Editing a minibinder against an ester cyclase

The starting design is a 75-residue minibinder that rests three helices against an ester cyclase from Hyphomicrobiales. All structures and binding effects described here are computed, and none has been measured.

Target sequence, possibly one domain of the protein: MSPTEVRDFAQRLMREVWEPYDHTALARFYHPDMIGHHRAQTLTLDDVRSRLQWDVQNFGASSYDIRDIVADEDKFAIRFIFSCSLLKAGTAFRTEVTYFYHLRDGRISAFWLLSDTDFDYRQHPE

Starting binder: GEERNPGGNTLEELIEFLRRTIRRLRRALRRAENGDDDDDDDLDAVDAVIADMSPAHLRRQIRLLTRRLRRFQAQ

Structure prediction before any mutation:
Amino acid sequence: MSPTEVRDFAQRLMREVWEPYDHTALARFYHPDMIGHHRAQTLTLDDVRSRLQWDVQNFGASSYDIRDIVADEDKFAIRFIFSCSLLKAGTAFRTEVTYFYHLRDGRISAFWLLSDTDFDYRQHPE
Amino acid sequence: GEERNPGGNTLEELIEFLRRTIRRLRRALRRAENGDDDDDDDLDAVDAVIADMSPAHLRRQIRLLTRRLRRFQAQ
């Protein structure tokens, strides 16, 4: 892919998967054998699907404010501010997020997630 | 699904929470379009997140959450 096509891919990923929390769109953007990385843990695509399924049932109003995209032919980095409320607890949080993505044959083959908070949405009752 | 939501919410609770959130978004959009001060003094952390949203963001959030609500109601 050209860097312009990779930049467009990054923008569509946010709009079609993460903004709506739509796990049914994952196969358009991710290889089934992709490996994710977060806090020295590895994540499968099933783990990403489970995160989206949790998010859609627990996140209220939210915003993905893209601040930077750095795109190459087979990789990109994206930096955004994620702001979100929790439906049950009525609390809110704001965090800066960076993903580094590798692409293979036009789909994500690996990612490295870095966030500036240790917030665990699944263990916050409020 | 057959499996319980790990977050502990029932479908009825999710529907109720979504309705409340959508009402808050609609109120914020009306204020932004009219320039009105809201008579509701119950501002919390959720309203603070919503207050940072432009009218375009508010409309998009209302559309996305309304679609989600309809999917849950159809289950």

Binder helix 1 lies against target Q57, A61, L87 and K88. Helix 2 meets the target's strands at A61, S83, S85 and T91. Helix 3 runs from target R15, E19 and P20 across to the stretch from V56 to S62, where it hydrogen-bonds to the backbone. Every edit is in the binder, and each candidate is built from, and compared with, the best design so far.

1. Say we engineer L18W/R68V into the binder. Is the prediction a gain, a loss, or no real change in binding? A large loss. Beforehand, binder L18 rests on target L87, while binder R68 lies against target V56 and hydrogen-bonds to the backbone of V56 and F59. The candidate cannot be placed reliably on the target. Tryptophan may crowd the site, and a valine side chain cannot make arginine's bonds, but the two effects are not separated.

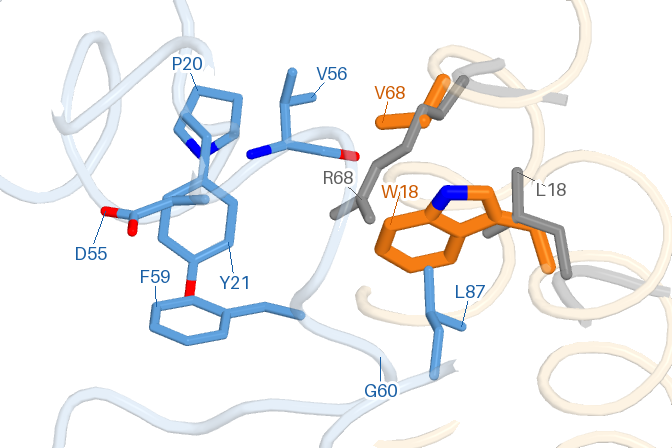
L18W/R68V laid onto the earlier pose, with old side chains gray, new ones orange, and target residues, including V56, F59 and L87, blue. Only one of the repeated predictions is pictured each time, with dashes for its possible hydrogen bonds; the description keeps to bonds found in a majority of the models.

2. Is predicted binding worse or better with L64K? Much worse. Binder L64, in helix 3, sits against target E19 and P20, and with lysine no dependable bound structure emerges. A positive charge near a glutamate looks attractive, but leucine's nonpolar fit against the proline ring and the glutamate's carbon chain probably matters more.

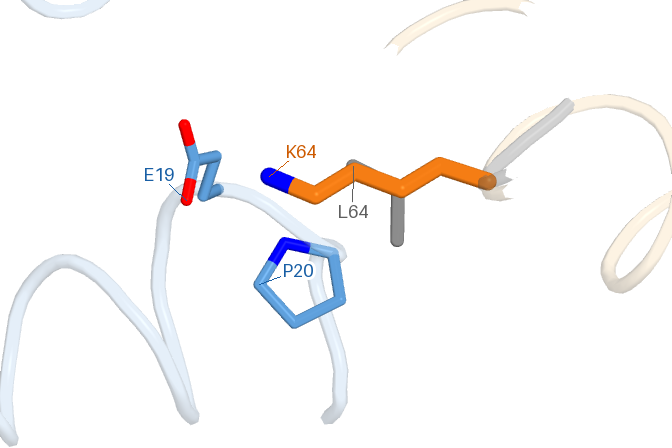
L64K laid onto the earlier pose beside target E19 and P20.

3. Should we expect N9L/D52E to boost binding? Yes, a boost is predicted. In the binder's opening loop, N9 touches target K88, whereas leucine reaches L87 as well. In helix 2, D52 only grazes target R94, whereas the longer glutamate forms a salt bridge with it. Either the nonpolar contact or the charge pair could be responsible, and both edits are carried forward.

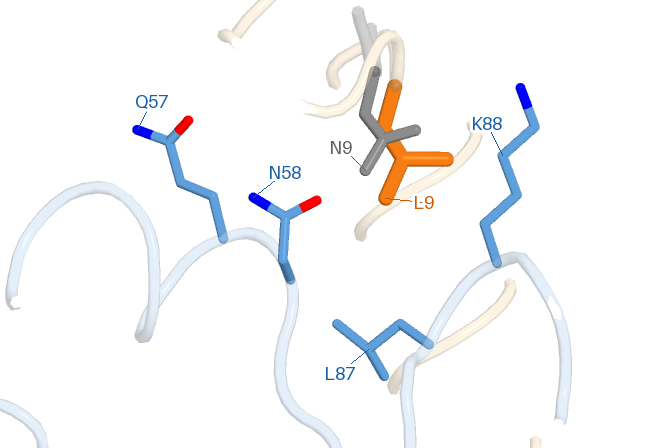
N9L with target Q57, N58, L87 and K88.

4. Say we introduce L14Y. Does modelled binding rise, fall or hold? It falls sharply. Binder L14, in helix 1, leans on target Q57, and the tyrosine candidate has no reliable placement. The likely reason is that a large, rigid ring does not fit the space leucine fills.

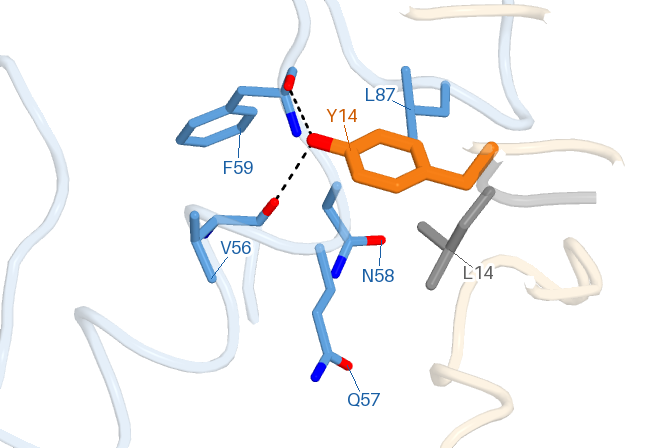
L14Y with target V56, Q57, F59 and L87.

5. Is binding predicted to be worse or better with L65S? Far worse. Binder L65, in helix 3, covers target G60, while serine makes no lasting contact. Glycine has no side chain to offer, so the binder presumably has to supply the bulk that closes the gap.

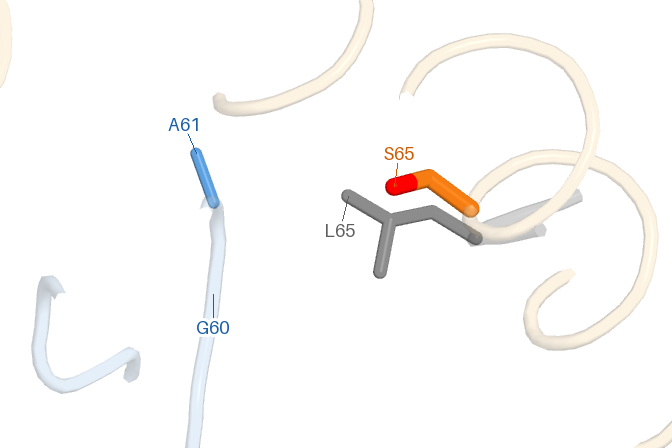
L65S with target G60 and A61.

6. Should we expect N5H to strengthen binding? No, expect little change. In the best design so far, binder loop residue N5 has no stable hold on the target. Histidine touches target Q57 and hydrogen-bonds to it, but such a bond may only replace one with water. The edit is not kept.

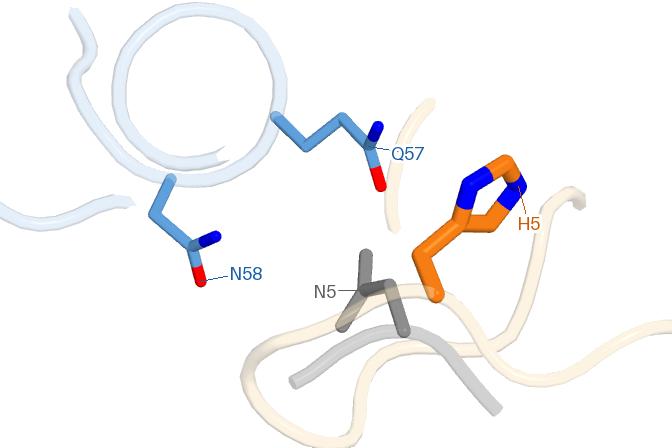
N5H with target Q57 and N58.

7. Say we build in M53F. Gain, loss, or no real change in computed binding? A gain. Binder M53, in the loop between helices 2 and 3, contacts target A61 and S62. Phenylalanine extends that contact to S63, and binder Q61 now settles against target S62 too. A flat ring plausibly covers this strand of small residues better than a flexible chain does. M53F is carried forward.

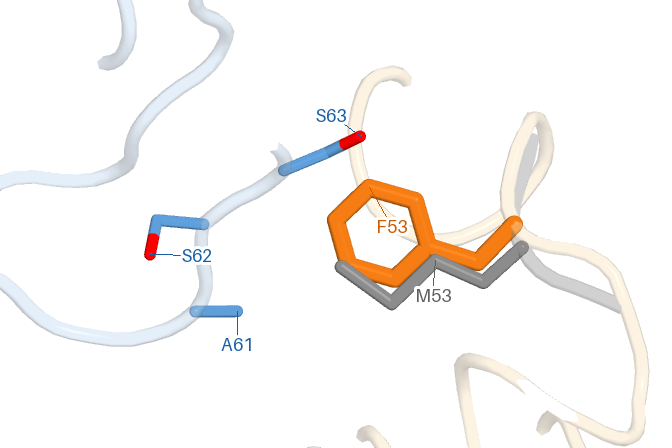
M53F with target A61, S62 and S63.

8. Is modelled binding worse or better with A45D? Neither; it is about the same. Binder A45, in helix 2, just brushes target A92. Aspartate rests against target T91, as binder V46 now does too. These contacts bring no evident benefit, and alanine stays.

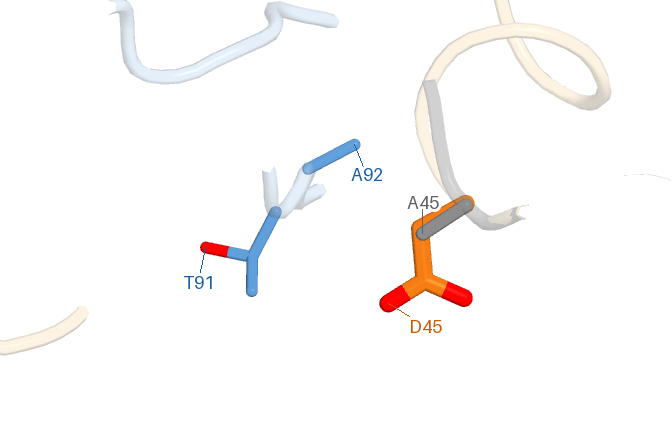
A45D with target T91 and A92.

9. Should we expect a boost from T21I/Q61N? No, expect no real change. Binder T21, in helix 1, touches target G60 and A61, and isoleucine keeps only A61. In helix 3, asparagine preserves Q61's hydrogen bond to the target S62 backbone but not its packing there. Binder H57 trades its bond to that backbone and its packing on target S63 for a hydrogen bond to S63, and binder V46 gains target T91. The shifts may offset one another, and neither edit is kept.

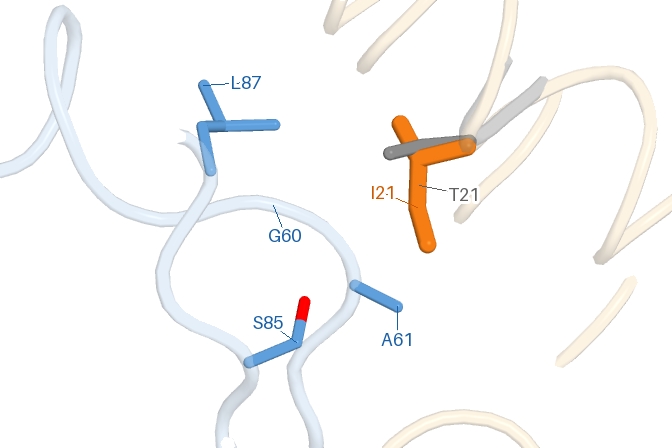
T21I with target G60, A61, S85 and L87.

10. Say we make R60V/R68D. Is the forecast a gain, a loss, or no change in binding? A large loss. Binder R60, in helix 3, forms a salt bridge with target E19 and, despite the like charge, lies against target R15 and bonds to its backbone. Binder R68 bonds to the target backbone at V56 and F59. With both replaced, no trustworthy pose remains. Neither new side chain can donate those hydrogen bonds, which may explain the loss, though each edit's share is unknown.

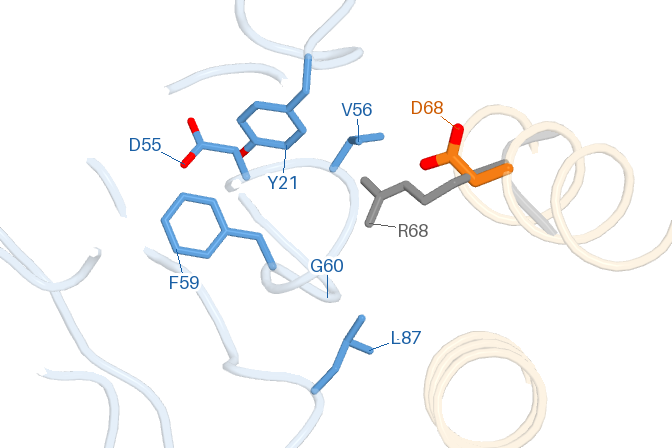
R68D laid onto the earlier pose near target D55, V56 and F59.

11. Is computed binding worse or better with L65K? Worse. Lysine keeps leucine's contact with target G60 and even adds a hydrogen bond to its backbone. Its long carbon chain may supply some of the cover that serine lacks, but partly burying a charge probably costs more than the bond returns.

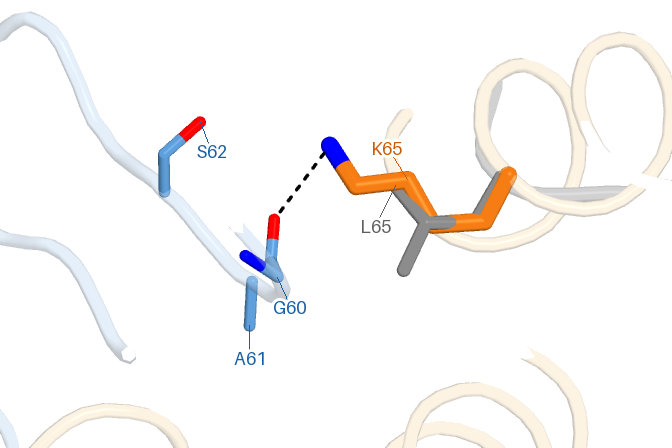
L65K with target G60, A61 and S62.

12. Should we expect L9I/R68Q to improve binding? No, expect a steep decline. Isoleucine touches target K88 just as leucine does. Glutamine still lies against target V56 but loses arginine's hydrogen bonds to the V56 and F59 backbone. Those bonds are the likelier cause, although L9I cannot be ruled out.

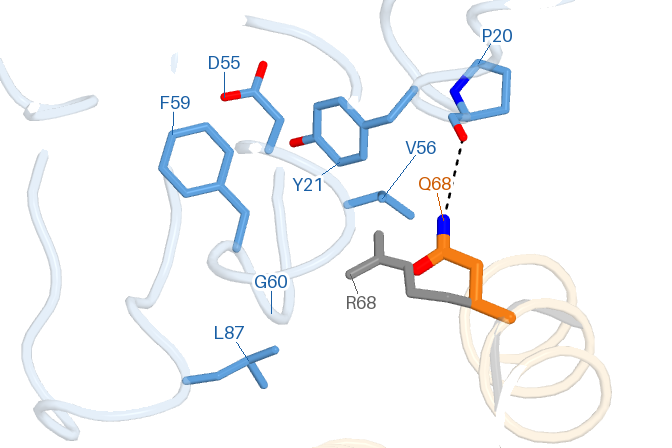
R68Q with target D55, V56, F59 and their neighbors.

13. Say we engineer in D37A. Does predicted binding rise, fall or hold? It holds about level. This position is in the loop between binder helices 1 and 2, and neither side chain engages the target steadily. Removing the charge seems immaterial, and the edit is dropped.

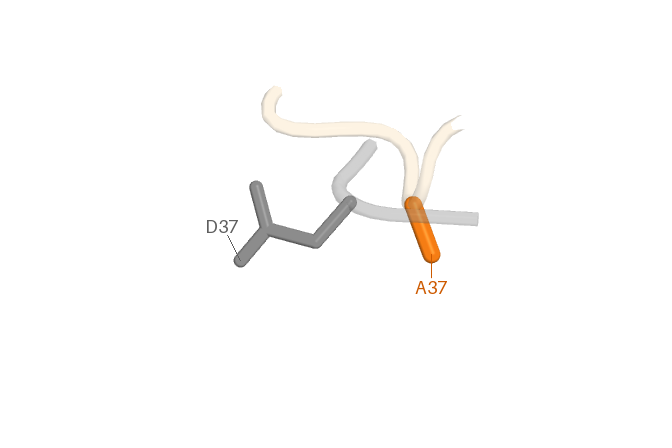
D37A, with no target residue close enough to draw.

14. Is binding expected to be worse or better with D36E? Neither. In the same binder loop, both aspartate and glutamate lack a lasting target contact. Elsewhere, binder V49 picks up target C84 without apparent benefit, and the best design so far stands.

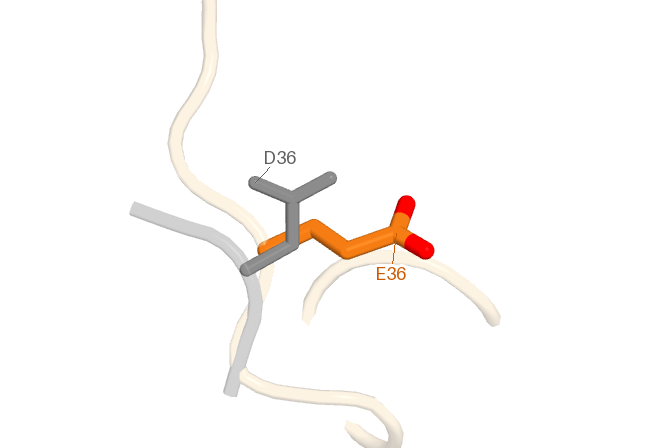
D36E, with no target residue near enough to show.

15. Should we expect F53V to boost binding? No, a large decline is predicted. Binder F53 spans target A61, S62 and S63, while valine keeps hold of none of them. Together with methionine's partial coverage, this suggests that the position needs reach and surface area, and that being nonpolar is not enough.

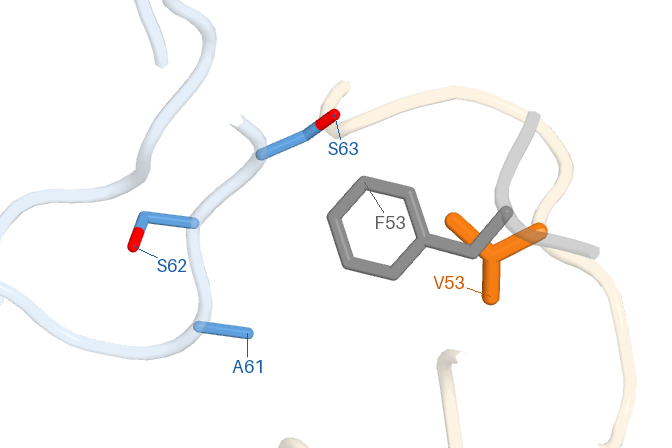
F53V with target A61, S62 and S63.

16. Say we put in R19E. Gain, loss, or no real change in modelled binding? No real change. This position in binder helix 1 has no persistent target contact before or after, which probably explains why even a charge reversal is tolerated. Arginine stays.

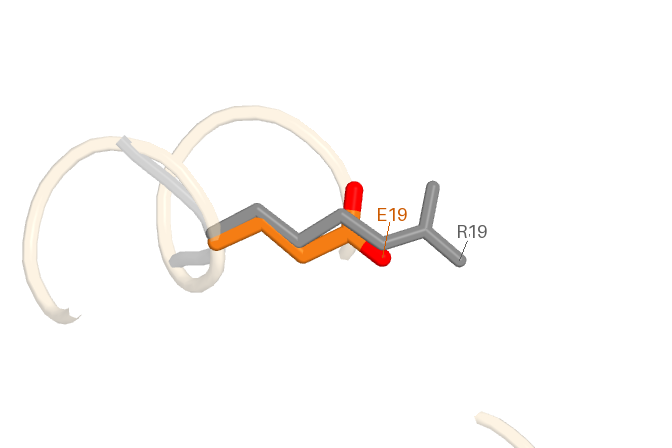
R19E, with no target residue within drawing range.

17. Is predicted binding worse or better with F17M/R68W? Worse. Binder F17, in helix 1, covers target L87 and K88, and methionine retains only L87. Tryptophan stays against target V56 but exchanges arginine's backbone bonds at V56 and F59 for a bond to the target P20 backbone. That may be partial compensation, but either edit could account for the decline.

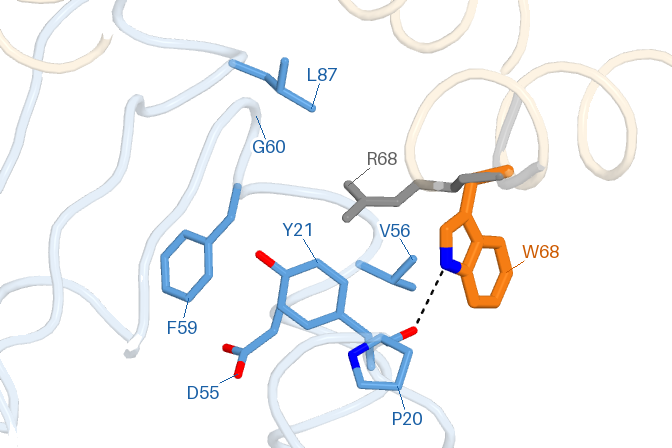
R68W with target P20, Y21, V56 and F59.

18. Should we expect G7M/A45D to tighten binding? No, expect much the same. The backbone of binder loop residue G7 hydrogen-bonds to target K88, a link that methionine loses. Aspartate turns alanine's glancing touch on target A92 into a fuller contact. Since A45D alone changes little, the G7 bond appears dispensable. Neither edit is kept.

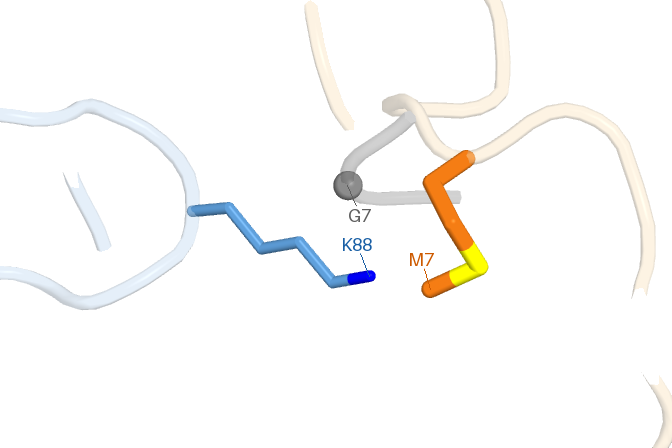
G7M with target K88.

19. Say we introduce P6V. Is the prediction a gain, a loss, or no real change in binding? No real change. Binder P6, in the opening loop, only skims target W54, and valine has no regular contact. There seems to be little to lose here, and proline stays.

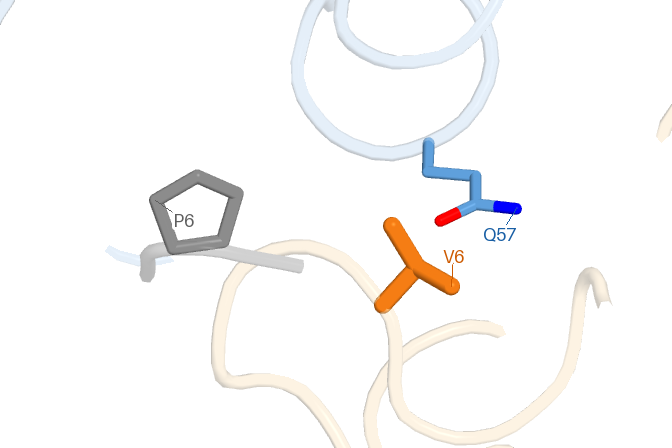
P6V near target Q57, with the old binder laid onto the new pose.

The best design overall is candidate 7, which carries N9L/D52E/M53F. It is predicted to bind better than the starting design, and its interface is modelled with confidence.

Final binder: GEERNPGGLTLEELIEFLRRTIRRLRRALRRAENGDDDDDDDLDAVDAVIAEFSPAHLRRQIRLLTRRLRRFQAQ

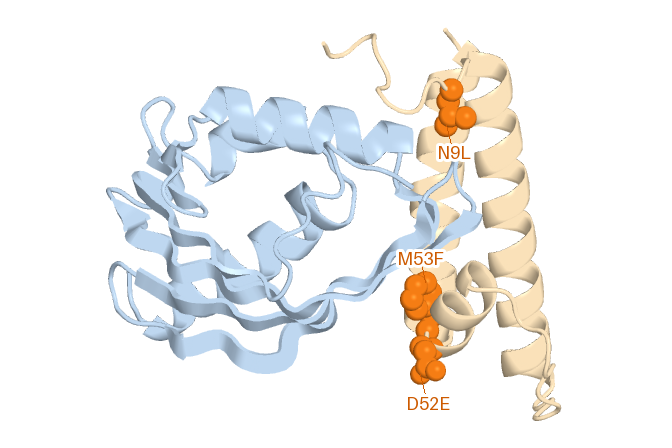
The whole final complex, with the target pale blue, the binder pale orange, and side chains that differ from the start as orange spheres.

What does this target want from a binder? The predictions favor nonpolar cover over the small residues of its G60 to S63 strand, with phenylalanine the best of those tried at binder position 53 and leucine the best at 65. They also favor leucine at binder position 64, against target E19 and P20, and at 14, against target Q57. Binder L9, F17 and L18 cover the target's L87 and K88 loop, though none is tested alone. E52 arrives together with L9, but its salt bridge to target R94 is not among the final design's steady contacts, so its own value is uncertain.

The predictions also favor side chains that donate hydrogen bonds to the target's backbone: binder R68 to V56 and F59, binder R60 to R15 alongside its salt bridge with target E19, and an amide at binder position 61 to S62. Every candidate that replaces R68 fares worse, although each carries a second edit.

The changes they disfavor are short side chains at binder positions 53 and 65, lysine at 64 or 65, and a bulky ring such as tyrosine at 14. The edits tried at binder positions 5, 6, 7, 19, 36, 37 and 45 leave predicted binding about where it is, even when they add a contact.